The binder, a nanobody, covers a patch of strands and neighbouring loops on a bacterial DUF2190 family protein, where small and nonpolar residues mix with polar and charged ones.

Target sequence: MASGPAKFVQEGGSIDYTPGADVLVGAVVVQADLIGITQAPIKAGQLGSIAVTGVFDFNKAVGAGSAIPAGTLTYWDAAAQNATKNAAAGANKLIGKAVKATVDADTIVRVRLQQ

Starting nanobody: QVQLQESGGGLVQAGGSLRLSCAASGSSYGFGLMGWYRQAPGKEREFVAGIQRDETPFYADSVKGRFTISRDNAKNTVYLQMNSLKPEDTAVYYCAVRLPGVVLSGGGDPDDMDYWGQGTQVTVSS

Predicted complex (target, then binder):
Amino acid sequence: MASGPAKFVQEGGSIDYTPGADVLVGAVVVQADLIGITQAPIKAGQLGSIAVTGVFDFNKAVGAGSAIPAGTLTYWDAAAQNATKNAAAGANKLIGKAVKATVDADTIVRVRLQQ
Amino acid sequence: QVQLQESGGGLVQAGGSLRLSCAASGSSYGFGLMGWYRQAPGKEREFVAGIQRDETPFYADSVKGRFTISRDNAKNTVYLQMNSLKPEDTAVYYCAVRLPGVVLSGGGDPDDMDYWGQGTQVTVSS
Repeated sequence: MASGPAKFVQEGGSIDYTPGADVLVGAVVVQADLIGITQAPIKAGQLGSIAVTGVFDFNKAVGAGSAIPAGTLTYWDAAAQNATKNAAAGANKLIGKAVKATVDADTIVRVRLQQ
Repeated sequence: QVQLQESGGGLVQAGGSLRLSCAASGSSYGFGLMGWYRQAPGKEREFVAGIQRDETPFYADSVKGRFTISRDNAKNTVYLQMNSLKPEDTAVYYCAVRLPGVVLSGGGDPDDMDYWGQGTQVTVSS
């Protein structure tokens, strides 16, 4: 059976990442439209990895209108460091979908990474 | 290493005021949610006030209108101005913070803060 133009490299649950500055664990890394999560500290210039699959709890804005229903497309507001249902016309990059409903008072939203 | 340093507790008469401060260090990206919790003797720890990185505050019903939370992101410091204090406000007050990004403490619980201070005693005499 002939193979196509693509070649398998790895399963892709995590990918290589070399930061330009020290990065703490649990950082949300934005690479254009890709969201990855550090699961260990990575020093500047050292090869590490970011998770690009999985279910994570993200900080969420609190207040009127901030509830994120289950299944809702959920975006990362890097300026506020919060997950939000507001895409802000592409300024907020897609994380994935919320896996549990939240109410306005919730400070956390659980999101499955899916870009 | 993240460290929290609380100050401003003490003894005050009912109707008086105190201002709590908590300086956080050890994160080059700063902090996300910052807040105050309290624990009176024989009671569970309860939420008092929180403030998001964009400075949007929120409060427990029992303190609304009397307490004001604020933060200085340049100093990574959160403040709690407590006015019209009542004897029922007597407790150990704890500062707590989350790191930006994902929540490290296991998620799901509204009280899931990443780091906690040692606490400062507030005593309101009648």

All structures and effects here come from computation, and none from experiment. Residues are numbered sequentially along each chain, not by an antibody scheme. Mutations are always in the binder, and each round is compared with the best so far, the working design.

## Round 1: Y29F

Q: Is Y29F likely to harm binding?

A: No, it likely helps. In CDR1, tyrosine touches only target V23, while phenylalanine also reaches D22 and L24. Without its hydroxyl, the ring probably settles better against this largely nonpolar loop. Y29F enters the working design.

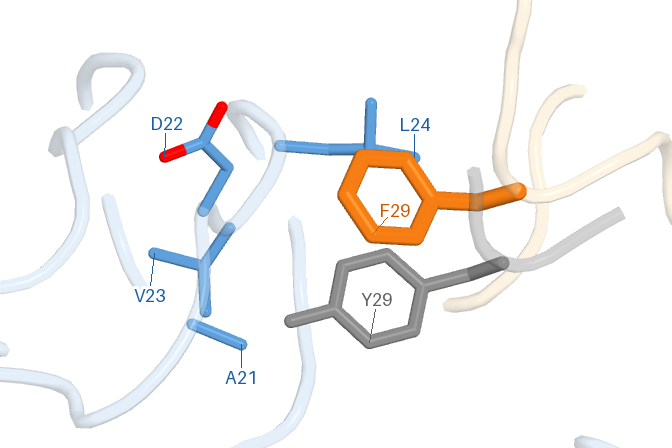
Y29F beside target D22, V23 and L24, with the old side chain gray, the new one orange and target residues blue. Dashes in these pictures mark polar contacts in a single prediction; the discussion ignores those that don't recur across predictions.

## Round 2: F58H, G101L, V103I

Q: Would F58H, G101L and V103I be a step backward?

A: Yes, predicted binding worsens greatly. In the working design, CDR2's F58 rests on target V62 and T107, while CDR3's G101 and V103 make backbone hydrogen bonds to target N59 and D57, respectively. Extra bulk may disturb those bonds, but the variant has no reliable modelled position, and no single mutation can be blamed.

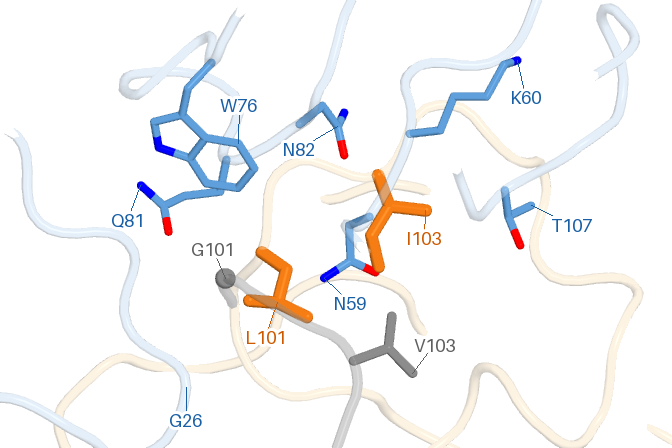
G101L and V103I laid onto the earlier pose, near target G26, N59 and W76.

## Round 3: F58Y

Q: Which way does F58Y shift predicted affinity?

A: Downward. Tyrosine keeps the contact with target T107 but loses V62. A polar hydroxyl may sit poorly beside that valine, so the binder keeps F58.

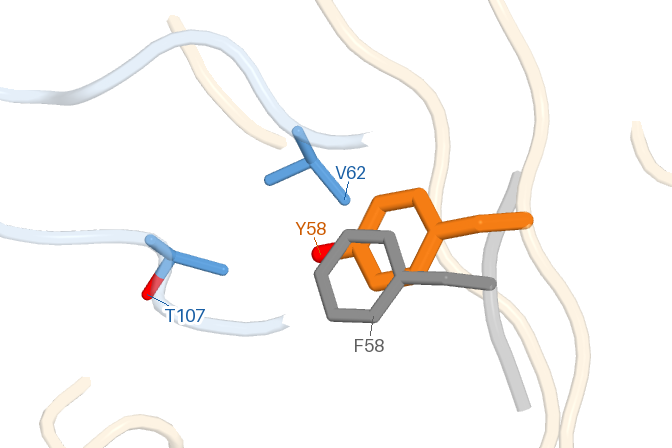
F58Y with target V62 and T107.

## Round 4: F29M, P100A, G101D

Q: Do F29M, P100A and G101D compromise recognition of the target?

A: Yes, severely, by prediction. They replace the ring on target D22 to L24, the CDR3 proline against target Q81, and the glycine bonded to target N59. No trustworthy complex emerges, so their separate effects are unknown.

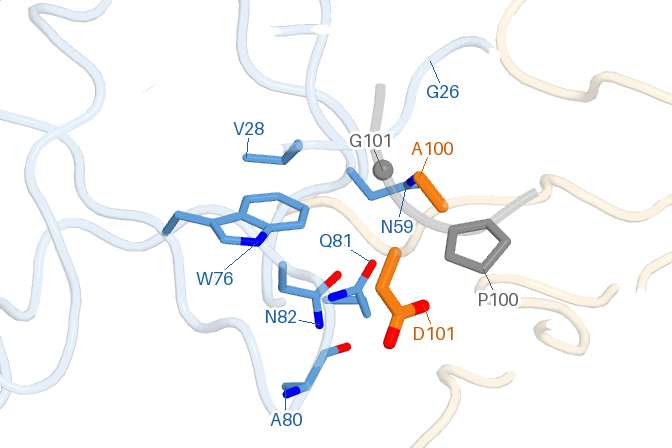
G101D and P100A laid onto the earlier pose, near target N59, W76 and Q81.

## Round 5: V103K

Q: Does V103K leave binding unchanged?

A: No, predicted binding falls sharply. Valine pairs its backbone with target D57 and lies against target D57, F58, N59 and I108. With lysine, the binder cannot be placed reliably. This spot seems to suit a compact, strand-favoring side chain over a long charged one, despite the nearby aspartate.

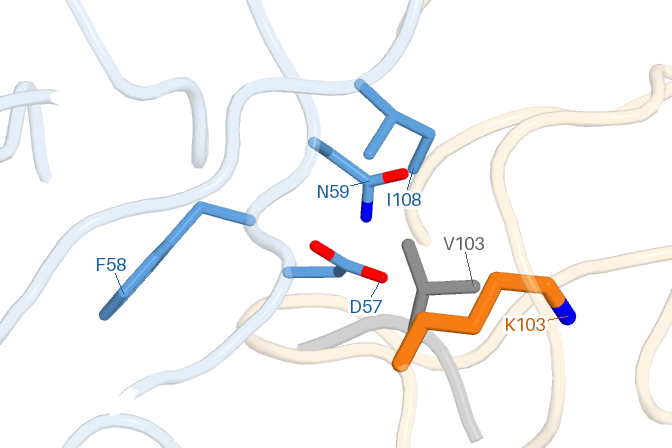
V103K among target D57, F58, N59 and I108.

## Round 6: D112R

Q: Does the D112R variant bind less well than the working design?

A: No, it is predicted to bind far better. This CDR3 position touches target I108 either way, but arginine adds a salt bridge to target D57, which apparently outweighs the like charge of target R110 nearby. Binder D54 also gains contact with target A80, and binder G101 a backbone hydrogen bond to target Q81. D112R is carried forward.

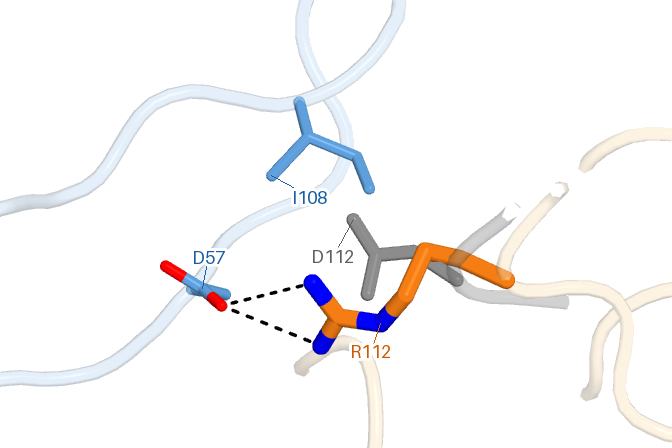
D112R with target D57 and I108.

## Round 7: D54N

Q: Is D54N likely to be harmful?

A: No, it is likely neutral. Both side chains rest on target A80 from CDR2, suggesting that the charge matters little here. The working design retains D54.

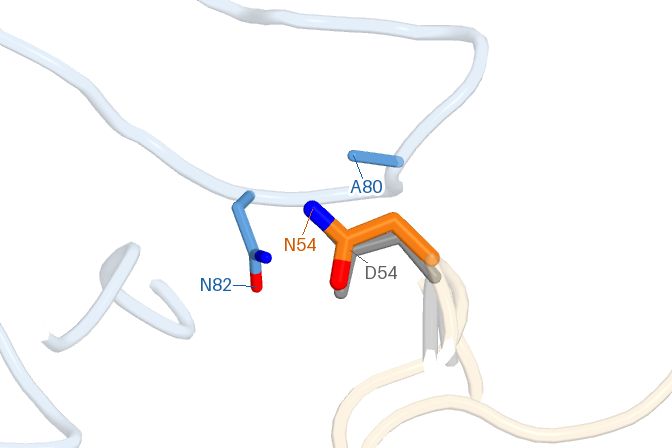
D54N near target A80 and N82.

## Round 8: F29L, R98L, R112I

Q: Would F29L, R98L and R112I set the binder back?

A: Yes, a long way in predicted binding, and no credible pose remains. Besides the CDR1 ring, they remove CDR3's R98, which hydrogen-bonds to target N59 and T107, and the salt bridge to target D57. Aliphatic side chains cannot replace those polar links, though each mutation's share is unresolved.

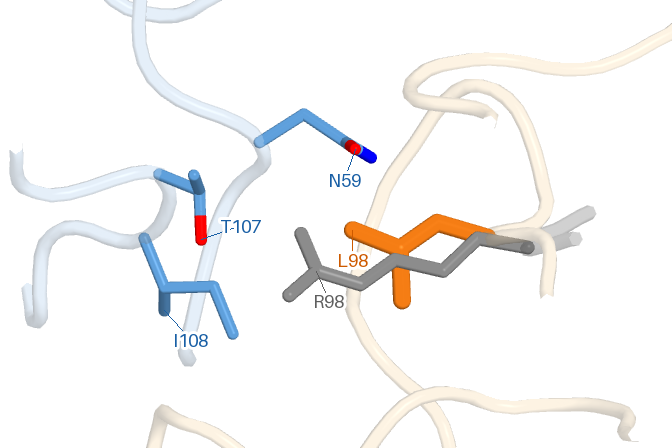
R98L near target N59, T107 and I108.

## Round 9: R53I

Q: In which direction does R53I move affinity?

A: Predicted affinity drops steeply. CDR2's arginine lies against target Q81, whereas isoleucine touches A80. Binder Q52 loses its hydrogen bond to the target K60 backbone, binder D54 leaves target A80, and binder G101 loses its bond to target Q81. The long arginine may therefore help seat both loops.

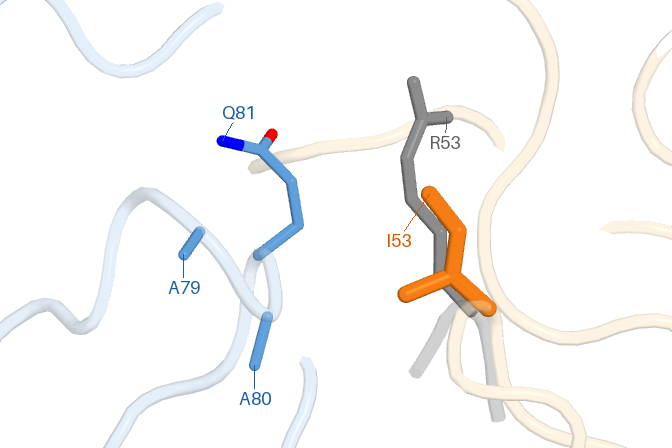
R53I beside target A79, A80 and Q81.

## Round 10: F29M, G101A, V102I

Q: Do F29M, G101A and V102I impair recognition?

A: Yes, predicted recognition suffers badly. CDR3's V102 pairs its backbone with target G26 and nestles against target I37 and F58. Enlarging it and G101 could crowd the site, but the ring at binder position 29 goes too, and without a dependable pose the cause stays open.

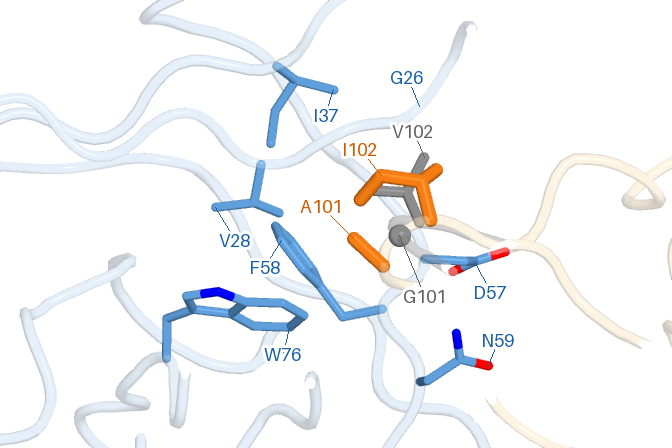
V102I and G101A near target G26, I37, F58 and N59.

## Round 11: F58Y, G101N, R112D

Q: Is binding the same after F58Y, G101N and R112D?

A: No, it is predicted to be far weaker, with no convincing docked arrangement. F58Y is already unfavorable alone, R112D undoes the salt bridge to target D57, and G101N adds a side chain where the backbone meets target N59 and Q81. All three could contribute.

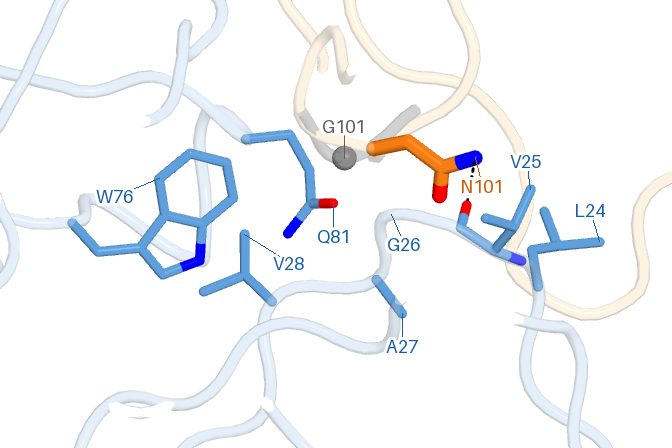
G101N near target G26, V28, W76 and Q81.

## Round 12: G101Y

Q: Does the G101Y variant bind less well than the working design?

A: Yes, far less well by prediction, and its placement becomes uncertain. Here the glycine alone changes. Its backbone bonds to target N59 and Q81 may need a close approach or a bend that side chains hinder, which fits the poor showing of every variant that replaces it.

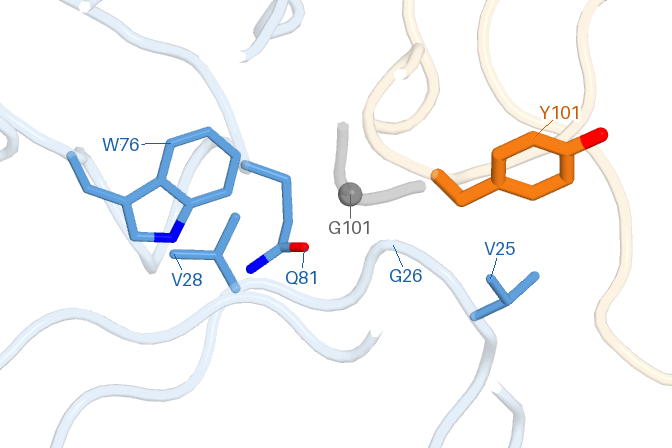
G101Y near target G26, V28, W76 and Q81.

## Round 13: L99R

Q: Is L99R likely to hurt binding?

A: Yes, likely a great deal. CDR3's leucine lies against target L24. The arginine makes a backbone hydrogen bond to target N59 but gives up L24, and binder D54 slips off target A80. The leucine pairing is probably worth more than that bond.

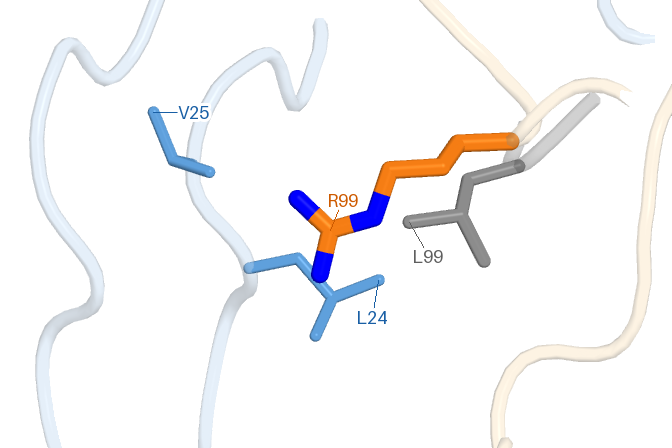
L99R beside target L24 and V25.

## Round 14: R53E, R98F, V103K

Q: Would R53E, R98F and V103K be a step backward?

A: Yes, a large one in the prediction, leaving no well-defined complex. They remove the arginine on target Q81 and the one bonded to target N59 and T107. V103K is very damaging alone, so little can be learned about the other two.

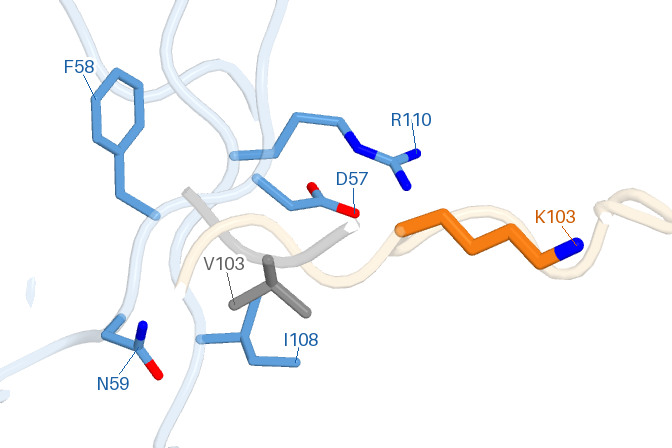
V103K laid onto the earlier pose, near target D57, N59 and I108.

## Round 15: D54N, P57A, G106R

Q: Which way do D54N, P57A and G106R shift affinity?

A: Upward; affinity likely rises. Binder position 54 still touches target A80, while binder positions 57 in CDR2 and 106 in CDR3 make no lasting target contact before or after. The contacts do not explain the gain. Since D54N alone is neutral, the other mutations or the combination presumably matter. All three join the working design.

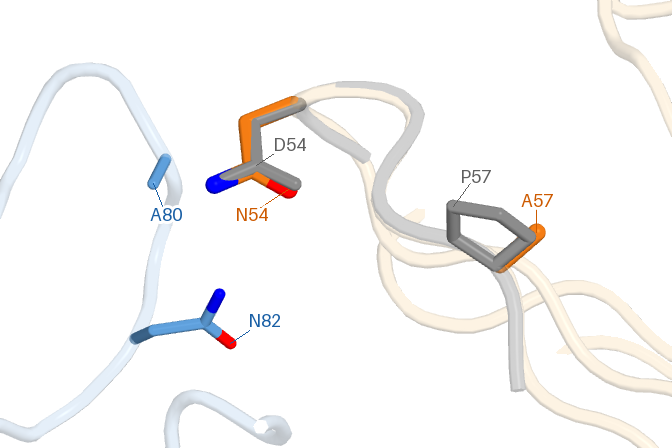
D54N and P57A, with target A80 and N82.

## Round 16: Q52Y

Q: Does Q52Y compromise recognition?

A: Yes, predicted recognition declines markedly. CDR2's glutamine hydrogen-bonds to the backbone of target K60 and V62 and lies against A61 and V62. Tyrosine loses the bond to V62, though it adds contact with target N82 and binder V103 picks up target F58. An amide can both donate and accept hydrogen bonds, and extra packing apparently cannot make up for its loss.

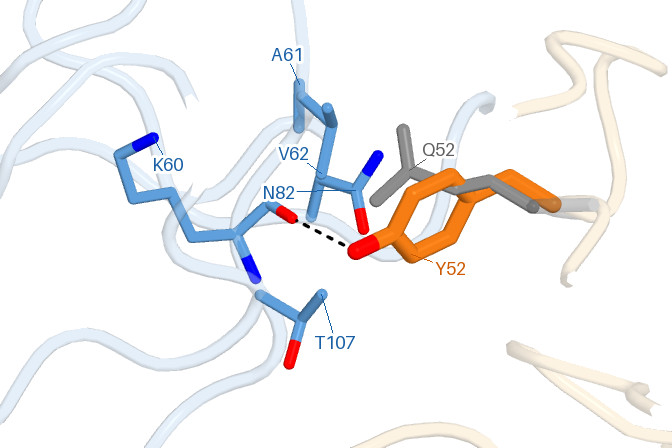
Q52Y among target K60, A61, V62 and N82.

## What this target wants

The best design comes from round 15. It carries Y29F, D54N, P57A, G106R and D112R, and is predicted to bind far better than the start.

Final nanobody: QVQLQESGGGLVQAGGSLRLSCAASGSSFGFGLMGWYRQAPGKEREFVAGIQRNETAFYADSVKGRFTISRDNAKNTVYLQMNSLKPEDTAVYYCAVRLPGVVLSRGGDPDRMDYWGQGTQVTVSS

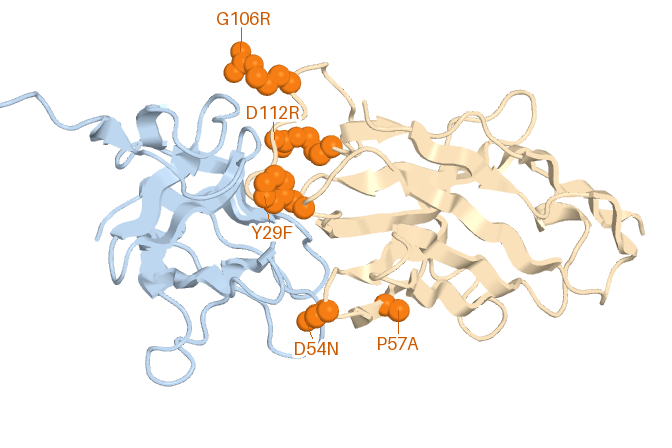
The final complex, with the target pale blue, the binder pale orange and side chains that differ from the start as orange spheres.

The predictions favor a CDR3 that lays its backbone against the target, with glycine at 101 beside target N59 and Q81, and valines at 102 and 103 paired with target G26 and D57. They favor leucine at 99 for target L24 and arginine at 112 for target D57. Binder R98 bonds to target N59 and T107, although, like V102, it is never changed alone.

Around this core, the predictions prefer phenylalanine over tyrosine at binder positions 29 and 58, against target D22 to L24 and target V62, respectively. CDR2 does best with glutamine at 52 for the target K60 and V62 backbone and arginine at 53 along target Q81, while position 54 accepts aspartate or asparagine. They disfavor a side chain at binder position 101, positive charge at 99 or 103, a bulky ring at 52 and a short, branched residue at 53.